# Shaping a minibinder against a Nitrospira DUF4325 protein

The target is a DUF4325 domain-containing protein from Nitrospira: MGNVTGDSPQPEFDLECHGDSVRIRLLRPDFIARSEARRLLANLENVREIIVDFRDVRSVGQGFADEVFRVFTTRHPGIVIHPEHASPPVLAMIKHVRPATPPE

The starting binder is a minibinder of 79 residues: NFFPFEDYGYSEEEFMEDFRYFLYDYAFYRIMDEGGNPNDYESVESLKNRIPPRLYRRLYRAFRRYIMRMLEAYRARLQ

Predicted starting complex, target first:
Amino acid sequence: MGNVTGDSPQPEFDLECHGDSVRIRLLRPDFIARSEARRLLANLENVREIIVDFRDVRSVGQGFADEVFRVFTTRHPGIVIHPEHASPPVLAMIKHVRPATPPE
Amino acid sequence: NFFPFEDYGYSEEEFMEDFRYFLYDYAFYRIMDEGGNPNDYESVESLKNRIPPRLYRRLYRAFRRYIMRMLEAYRARLQ
């Protein structure tokens, strides 16, 4: 029977760098605010690829998704951001904020 | 009732803006869960505008707790 245990604060995300690519593992179930996205992407302007791993994420907010997938990529057109392991609801929000893909 | 977010550099104006987006997010996910089209702005906006007052207050309290936990976790990471 577990009451409150002494928990160390878990980080919001982990970074793993591989040359010009960075993998970001999101460690919280929800990412809602733009400020979260800005902290996530801080100091990543010098990479060519960012992979965001959503496997533990239950929901994302419109602000978070817009900052990561539209605002940042518009400011840095040489950087590609790829979501991975996004659940169907999370993927829908990501698609909601992204520019439309070409019809092909 | 106490609003301690200023100690984290997070204003009440910023909070209320984020909460308005959160309400839209709530409606977006509800429409999707019900099999609707969440990219139909009118449908999502209509559901958001029909949130009953009791539910609105619950969403406000839940979002306030979320923001507090987020800010506390961030401060702990910097230590």

The binder meets the target mainly through two helices. Helix 1 runs from target Ile32 and Ala33, past the Ser59–Gln62 segment, to the helix bearing Pro89, Ala92, Met93 and His96. Helix 3 also touches target Ile32, then crosses a charged surface formed by Asp30, Glu36 and Arg39.

All structures and outcomes here are computed, so they are plausible predictions that no experiment has checked. Each mutant is made from, and compared with, the reference, meaning the best binder so far.

## 1. Met32 to Glu

Changing Met32 to Glu in helix 1 makes predicted binding weaker. The methionine rests against target Pro89 and Ala92, a nonpolar patch that probably offers a carboxylate little in return for shedding its water. The mutant cannot be placed reliably on the target, so its contacts are unknown. The starting design remains the reference.

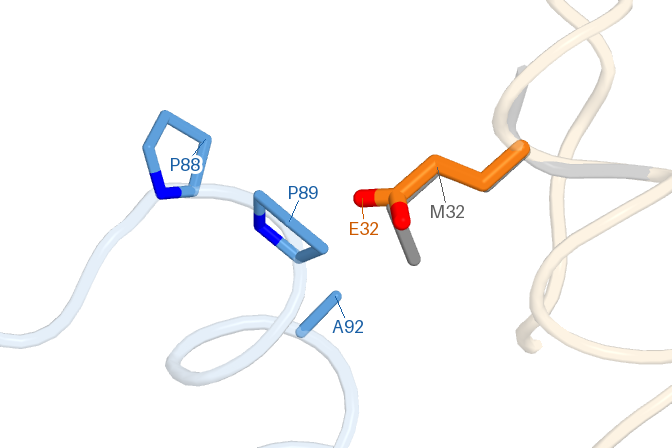
Met32 to Glu, with the old side chain in gray, the new one in orange, and target Pro88, Pro89 and Ala92 in blue. Throughout, dashed lines are the polar contacts of just the one model drawn; some don't hold up in repeat predictions, and the text doesn't count them.

## 2. Met70 to Phe

With Met70 to Phe in helix 3, predicted binding is much stronger. The methionine touches only target Glu36, whereas the ring also reaches Glu12 and Arg39. Binder Ile67 and Leu71 now meet target Glu36 and Arg39 respectively, and the backbone of binder Gly9 hydrogen-bonds to that arginine. In this background, the ring seems to settle the surrounding interface by lying against the aliphatic stems of the charged side chains. This mutant becomes the reference.

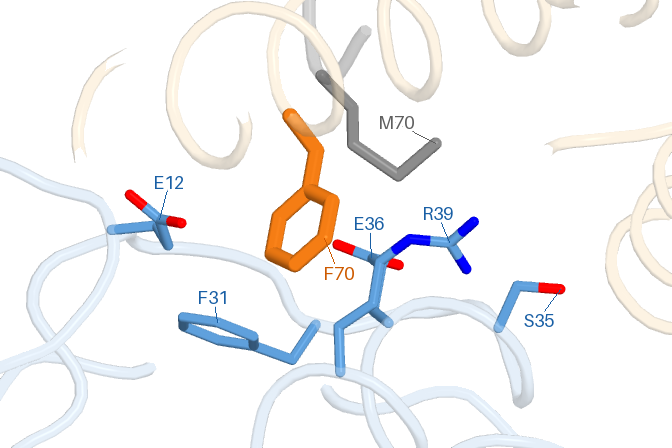
Met70 to Phe, with target Glu12, Phe31, Glu36 and Arg39.

## 3. Phe22 to Tyr and Tyr66 to His

Together, Phe22 to Tyr and Tyr66 to His give stronger predicted binding. Position 22, in helix 1, stays against target Ile32. In helix 3, His66 gives up the tyrosine's hydrogen bonds to the backbone of target Asp30 and Ile32, but still touches both and hydrogen-bonds to Glu36. Binder Phe63 gains contact with target Ala33, while binder Tyr74 leaves target Glu12. These exchanges do not clearly explain the gain, and neither substitution can be credited alone. Both are carried forward.

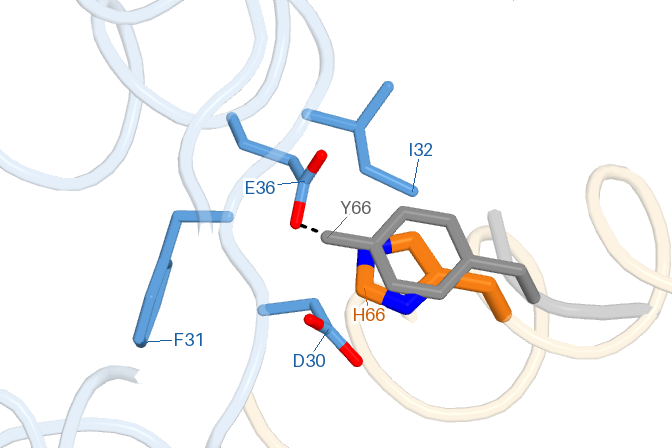
Tyr66 to His, with target Asp30, Phe31, Ile32 and Glu36.

## 4. Phe63 to Gly and Phe70 to Ile

Pairing Phe63 to Gly with Phe70 to Ile leaves predicted binding far weaker. In the reference, Phe63 covers target Ile32 and Ala33, and Phe70 lies among target Glu12, Phe31, Glu36 and Arg39. No trustworthy arrangement emerges for the mutant. Removing both rings probably costs packing, and glycine may also loosen helix 3, but the effects cannot be separated. Neither substitution is kept.

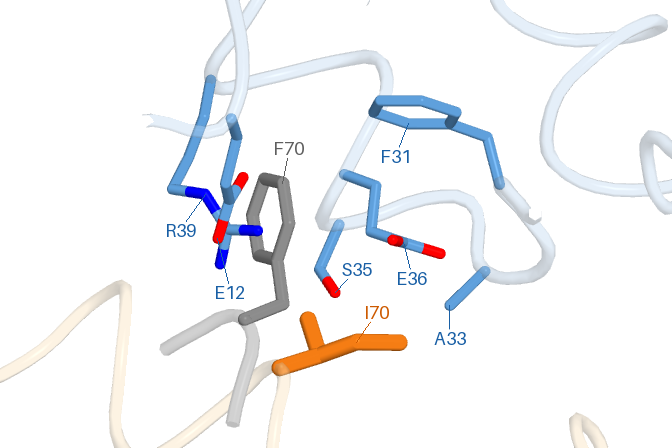
Phe70 to Ile, with target Glu12, Phe31, Glu36 and Arg39.

## 5. Ile67 to Lys

Ile67 to Lys, in helix 3, makes predicted binding much weaker. The isoleucine sits against target Glu36, but the lysine only grazes Ala33 and Ser35 and forms no salt bridge with the glutamate. Binder Gly9 loses its bond to target Arg39, and binder Tyr10 and Asp18 lose their interactions with target Ser35. Despite the nearby acid, this position appears to need nonpolar packing, and Ile67 stays.

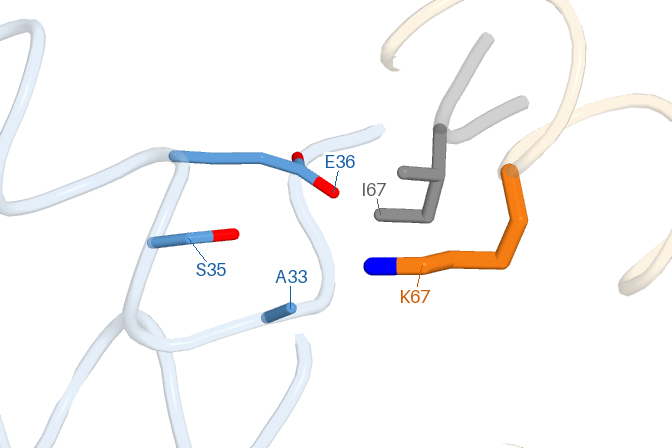
Ile67 to Lys, with target Ala33, Ser35 and Glu36.

## 6. Asp25 to Thr

For Asp25 to Thr in helix 1, predicted binding is stronger. Threonine keeps the contact with target Gly61 and the hydrogen bond to the Gln62 backbone, losing the one to its side chain. Farther along the helix, binder Phe28 meets target Ala92, and binder Tyr29 hydrogen-bonds to the backbone of target Pro89. A neutral hydroxyl may be cheaper to bury here than a carboxylate. The reference now includes Thr25.

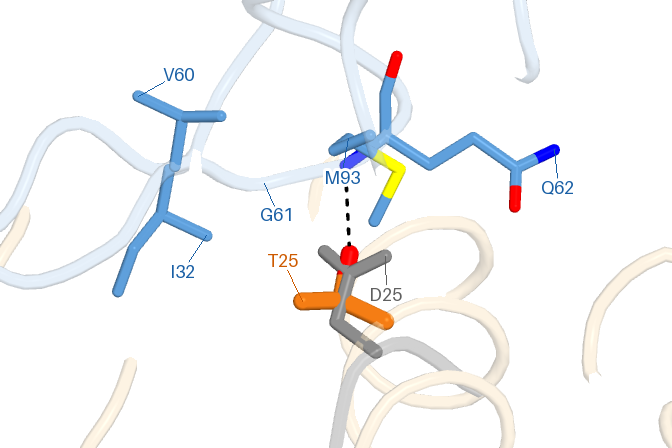
Asp25 to Thr, with target Val60, Gly61, Gln62 and Met93.

## 7. Phe70 to Leu

Taking Phe70 to Leu results in far weaker predicted binding. Leucine retains target Glu36 but misses Glu12, Phe31 and Arg39. The supporting contacts of binder Gly9, Ile67 and Leu71 disappear too, and new ones from binder Tyr24 to target Gln62 and His96 do not compensate. Hydrophobicity alone seems insufficient here, with the branched side chain perhaps having the wrong reach or shape. Phe70 is retained.

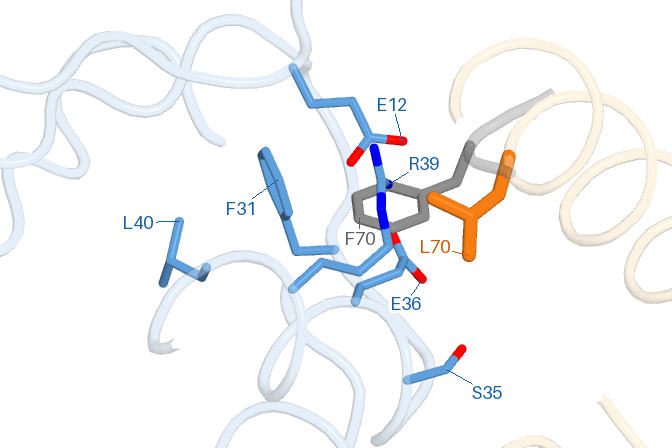
Phe70 to Leu, with target Glu12, Phe31, Glu36 and Arg39.

## 8. Phe70 to Trp

The Phe70 to Trp mutant has weaker predicted binding. The indole keeps target Glu12, Glu36 and Arg39 and adds a hydrogen bond to Glu36, but loses Phe31. Elsewhere, binder Glu14 gains a salt bridge with target Arg38, and binder Ala76 leaves target Pro9. The larger ring may shift helix 3 enough to outweigh the new polar contacts. The reference stands.

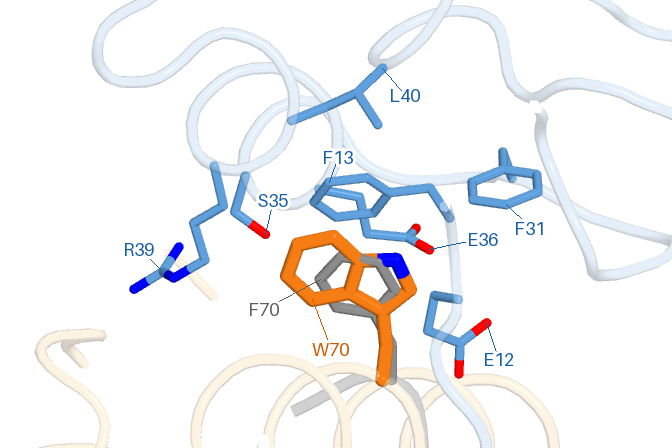
Phe70 to Trp, with target Glu12, Phe31, Glu36 and Arg39.

## 9. Tyr29 to Trp and Phe70 to Asn

When Tyr29 to Trp accompanies Phe70 to Asn, predicted binding is much weaker. Tyr29, in helix 1, lies against target Ser59, Pro89 and Met93 and hydrogen-bonds to the backbone of Val60 and Pro89; tryptophan keeps only Met93. Binder Asn70 hydrogen-bonds to target Glu36 but supplies none of the ring's packing. Either loss could account for the result, and both substitutions are dropped.

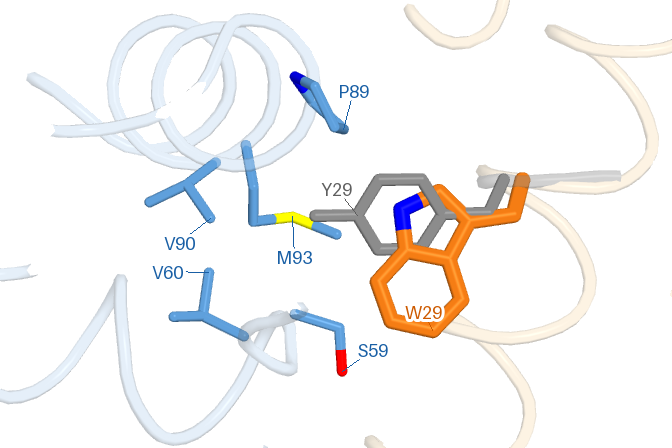
Tyr29 to Trp, with target Ser59, Val60, Pro89 and Met93.

## 10. Tyr24 to Arg

Tyr24 to Arg leaves predicted binding about the same. This helix 1 tyrosine just brushes target Gln62, and arginine makes fuller contact with it. Tolerance of such a different side chain suggests a position on the rim, where a charge can stay solvated. The reference keeps Tyr24.

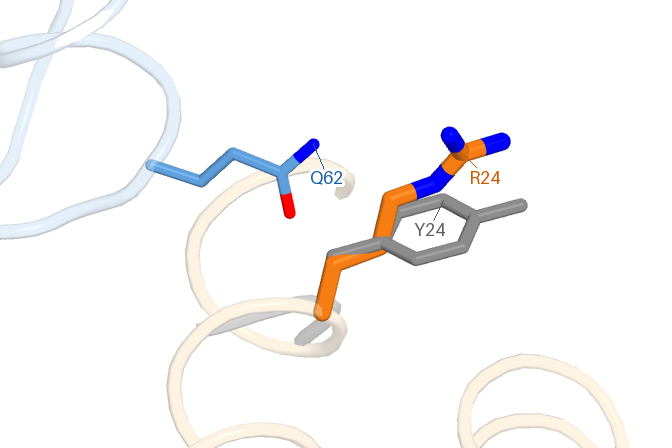
Tyr24 to Arg, with target Gln62.

## 11. Phe63 to Tyr

After changing Phe63 to Tyr, predicted binding is essentially unchanged. Either ring covers target Ile32 and Ala33, so the hydroxyl appears to be accommodated without adding much. Binder Tyr24 picks up target Gln62 and His96, and binder Thr25 reaches target Met93, with no net benefit. The substitution is not adopted.

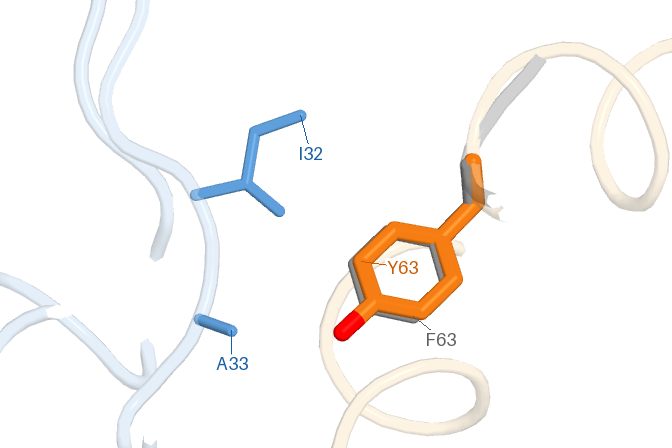
Phe63 to Tyr, with target Ile32 and Ala33.

## 12. His66 to Trp

His66 to Trp yields weaker predicted binding. Tryptophan still touches target Asp30 and Ile32 and hydrogen-bonds to Glu36, but no longer nestles against that glutamate. A helical turn away, binder Phe70 loses target Phe31, which suggests that the bulkier ring disturbs its neighbor's fit. New contacts from binder Glu14 and Tyr24 do not make up the difference, so His66 remains.

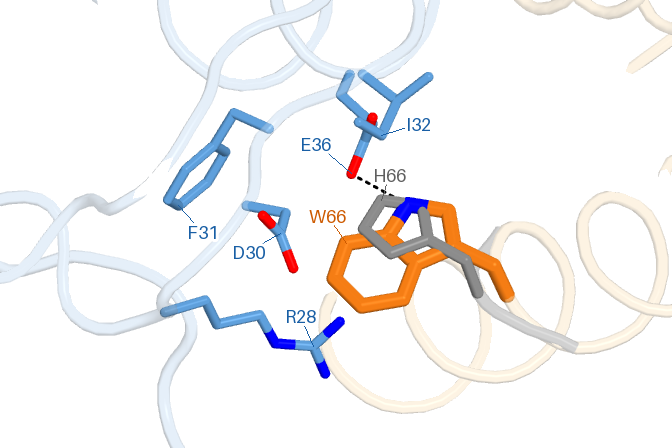
His66 to Trp, with target Asp30, Phe31, Ile32 and Glu36.

## 13. Phe70 to Met

Reverting Phe70 to Met makes little difference to predicted binding. Methionine holds target Glu36 and Arg39 but loses Glu12 and Phe31, and binder Ile67, Leu71 and Tyr74 also shed contacts. A new salt bridge from binder Arg69 to target Glu12 may compensate, and the flexible methionine reaches target Arg39 where leucine does not. The contacts do not fully explain the contrast with mutant 2, but the ring's advantage apparently depends on the surrounding sequence. Phe70 stays in the reference.

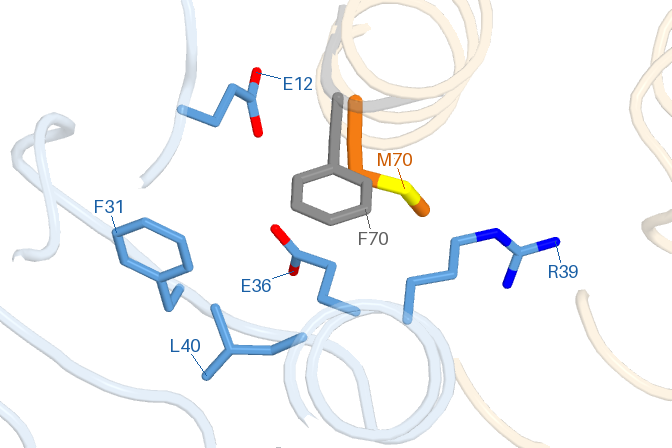
Phe70 to Met, with target Glu12, Phe31, Glu36 and Arg39.

## 14. Ile67 to Met

With Ile67 to Met, predicted binding holds roughly level. Methionine preserves the contact with target Glu36 and extends to Ala33, while binder Arg69 pairs with target Glu12. Set beside the lysine result, this suggests that nonpolar character matters more here than exact shape. The reference is unchanged.

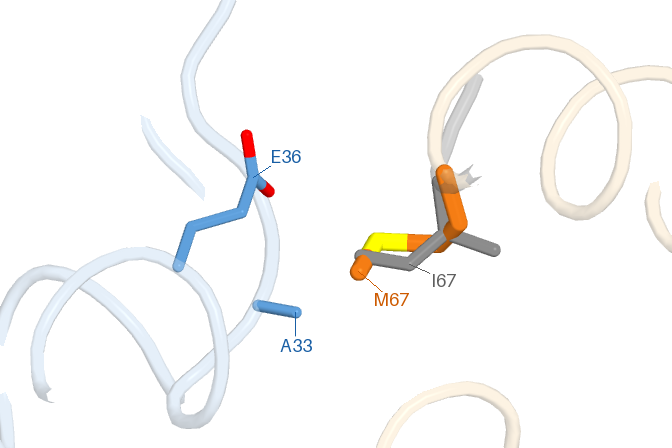
Ile67 to Met, with target Ala33 and Glu36.

## 15. Tyr10 to Phe and Arg69 to Asn

Combining Tyr10 to Phe and Arg69 to Asn makes predicted binding weaker. In the loop before helix 1, Phe10 touches target Ser35 as the tyrosine does. In helix 3, Asn69 removes a positive charge near target Arg28 but finds no lasting partner. Binder Tyr74 and Arg77 engage target Glu12 as binder Ala73 leaves it, Gly9 loses its bond to target Arg39, and binder His66 loses packing against target Glu36. These losses may outweigh any relief of repulsion, though neither substitution can be blamed alone. Both are discarded.

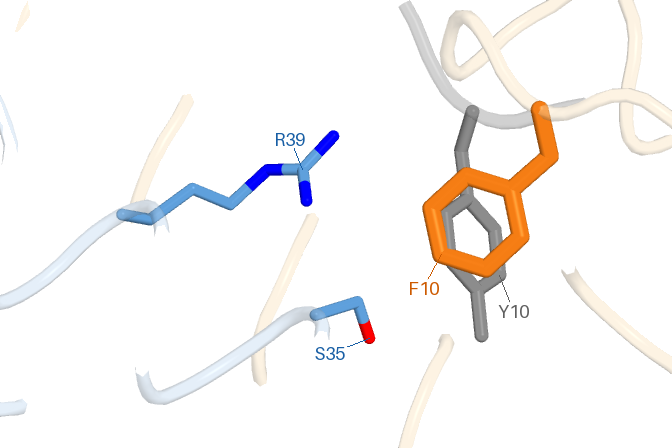
Tyr10 to Phe, with target Ser35 and Arg39.

## 16. Tyr29 to Ile and Phe63 to Val

The mutant carrying Tyr29 to Ile and Phe63 to Val shows far weaker predicted binding. Ile29 makes no consistent contact, forfeiting the tyrosine's packing and its bonds to the backbone of target Val60 and Pro89. Val63 retains target Ile32 but loses Ala33. Both replacements are shorter and β-branched, so lost reach and less stable helices could each contribute. Neither is carried forward.

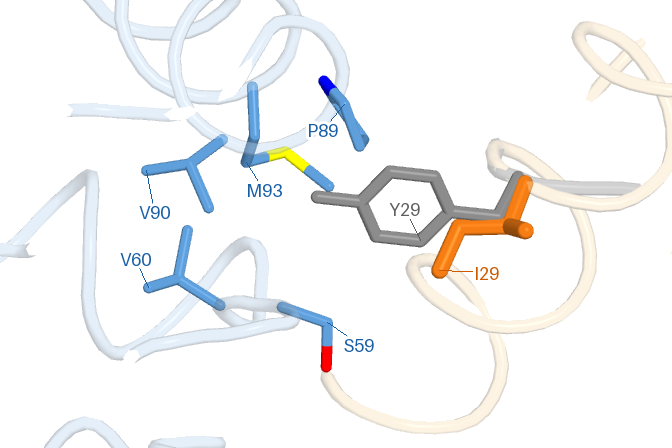
Tyr29 to Ile, with target Ser59, Val60, Pro89 and Met93.

## 17. Tyr10 to Trp

On changing Tyr10 to Trp, predicted binding becomes much weaker. The tyrosine leans on target Ser35, whereas tryptophan has no stable partner. Binder Gly9 and Asp18 lose their hydrogen bonds to target Arg39 and Ser35, and even binder Tyr29 parts from target Ser59. The indole probably fits this loop poorly and shifts the binder's seating. Tyr10 is kept.

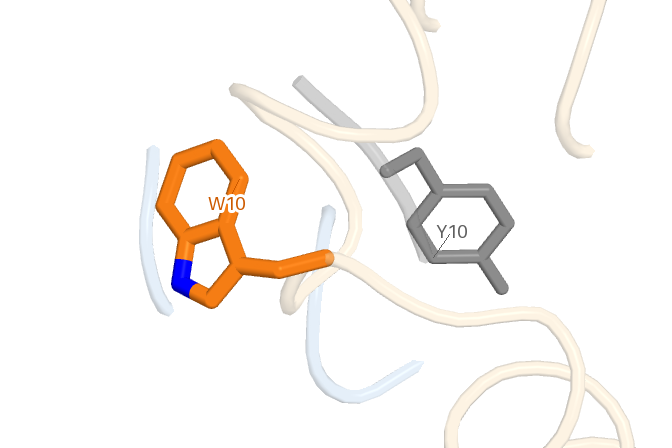
Tyr10 to Trp, with the old binder laid onto the new pose and no target residue near enough to draw.

## 18. Tyr10 to Asp

Tyr10 to Asp gives weaker predicted binding. Aspartate trades the contact with target Ser35 for a salt bridge to Arg39, but that arginine loses its bond to binder Gly9, and binder His66 loses packing against target Glu36. The new ion pair seems to be worth less than the arrangement it replaces, and the reference stands.

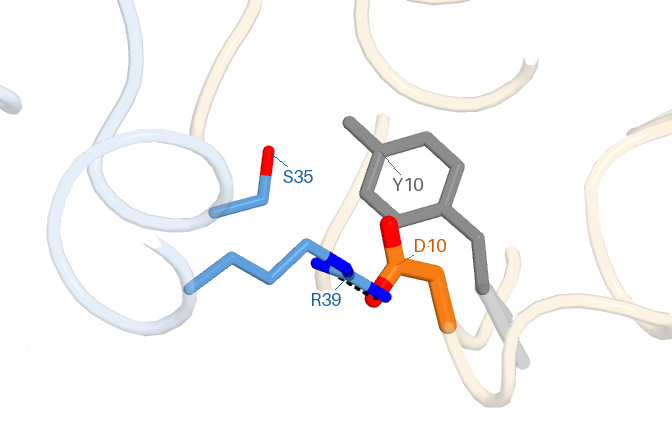
Tyr10 to Asp, with target Ser35 and Arg39.

## The resulting design

The best design is mutant 6, which carries Phe22 to Tyr, Asp25 to Thr, Tyr66 to His and Met70 to Phe. Its predicted binding is much stronger than that of the starting binder, and its interface is modelled with confidence.

Its sequence is: NFFPFEDYGYSEEEFMEDFRYYLYTYAFYRIMDEGGNPNDYESVESLKNRIPPRLYRRLYRAFRRHIMRFLEAYRARLQ

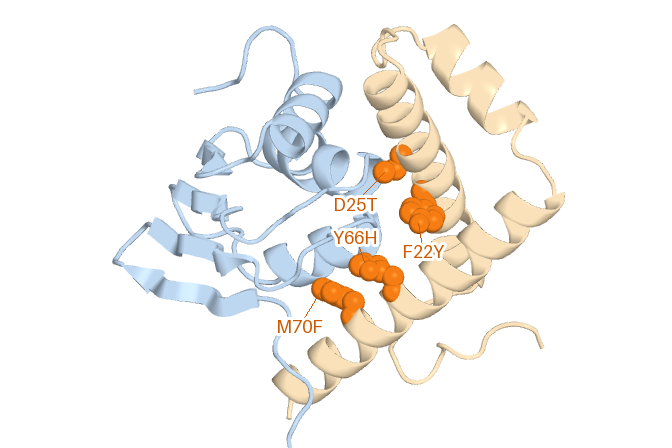
The final complex, with the target in pale blue, the binder in pale orange and the side chains that differ from the start as orange spheres.

## What this target wants from a binder

Along helix 1, the predictions favor neutral threonine over aspartate at position 25, beside target Gly61 and Gln62, and methionine over glutamate at 32, against target Pro89. Binder Tyr29 combines ring packing with hydrogen bonds to the target backbone and looks worth preserving, although it is replaced only in double mutants. Position 24 accepts either tyrosine or arginine.

Along helix 3, they favor close packing even where the target is charged. Position 63 takes phenylalanine or tyrosine over target Ile32 and Ala33, and 67 takes isoleucine or methionine against target Glu36, but not lysine. At 70, phenylalanine spans target Glu12, Phe31, Glu36 and Arg39; methionine matches it in the final background, while tryptophan and especially leucine fall short. Histidine is preferred to tryptophan at 66, though its advantage over tyrosine is seen only together with binder Tyr22.

In the binder loop, the predictions favor keeping Tyr10 against target Ser35 and the Gly9 backbone bonded to target Arg39, since every mutant that loses this bond has weaker predicted binding. They disfavor enlarging well-seated rings to tryptophan, and trading established packing for a new hydrogen bond or salt bridge.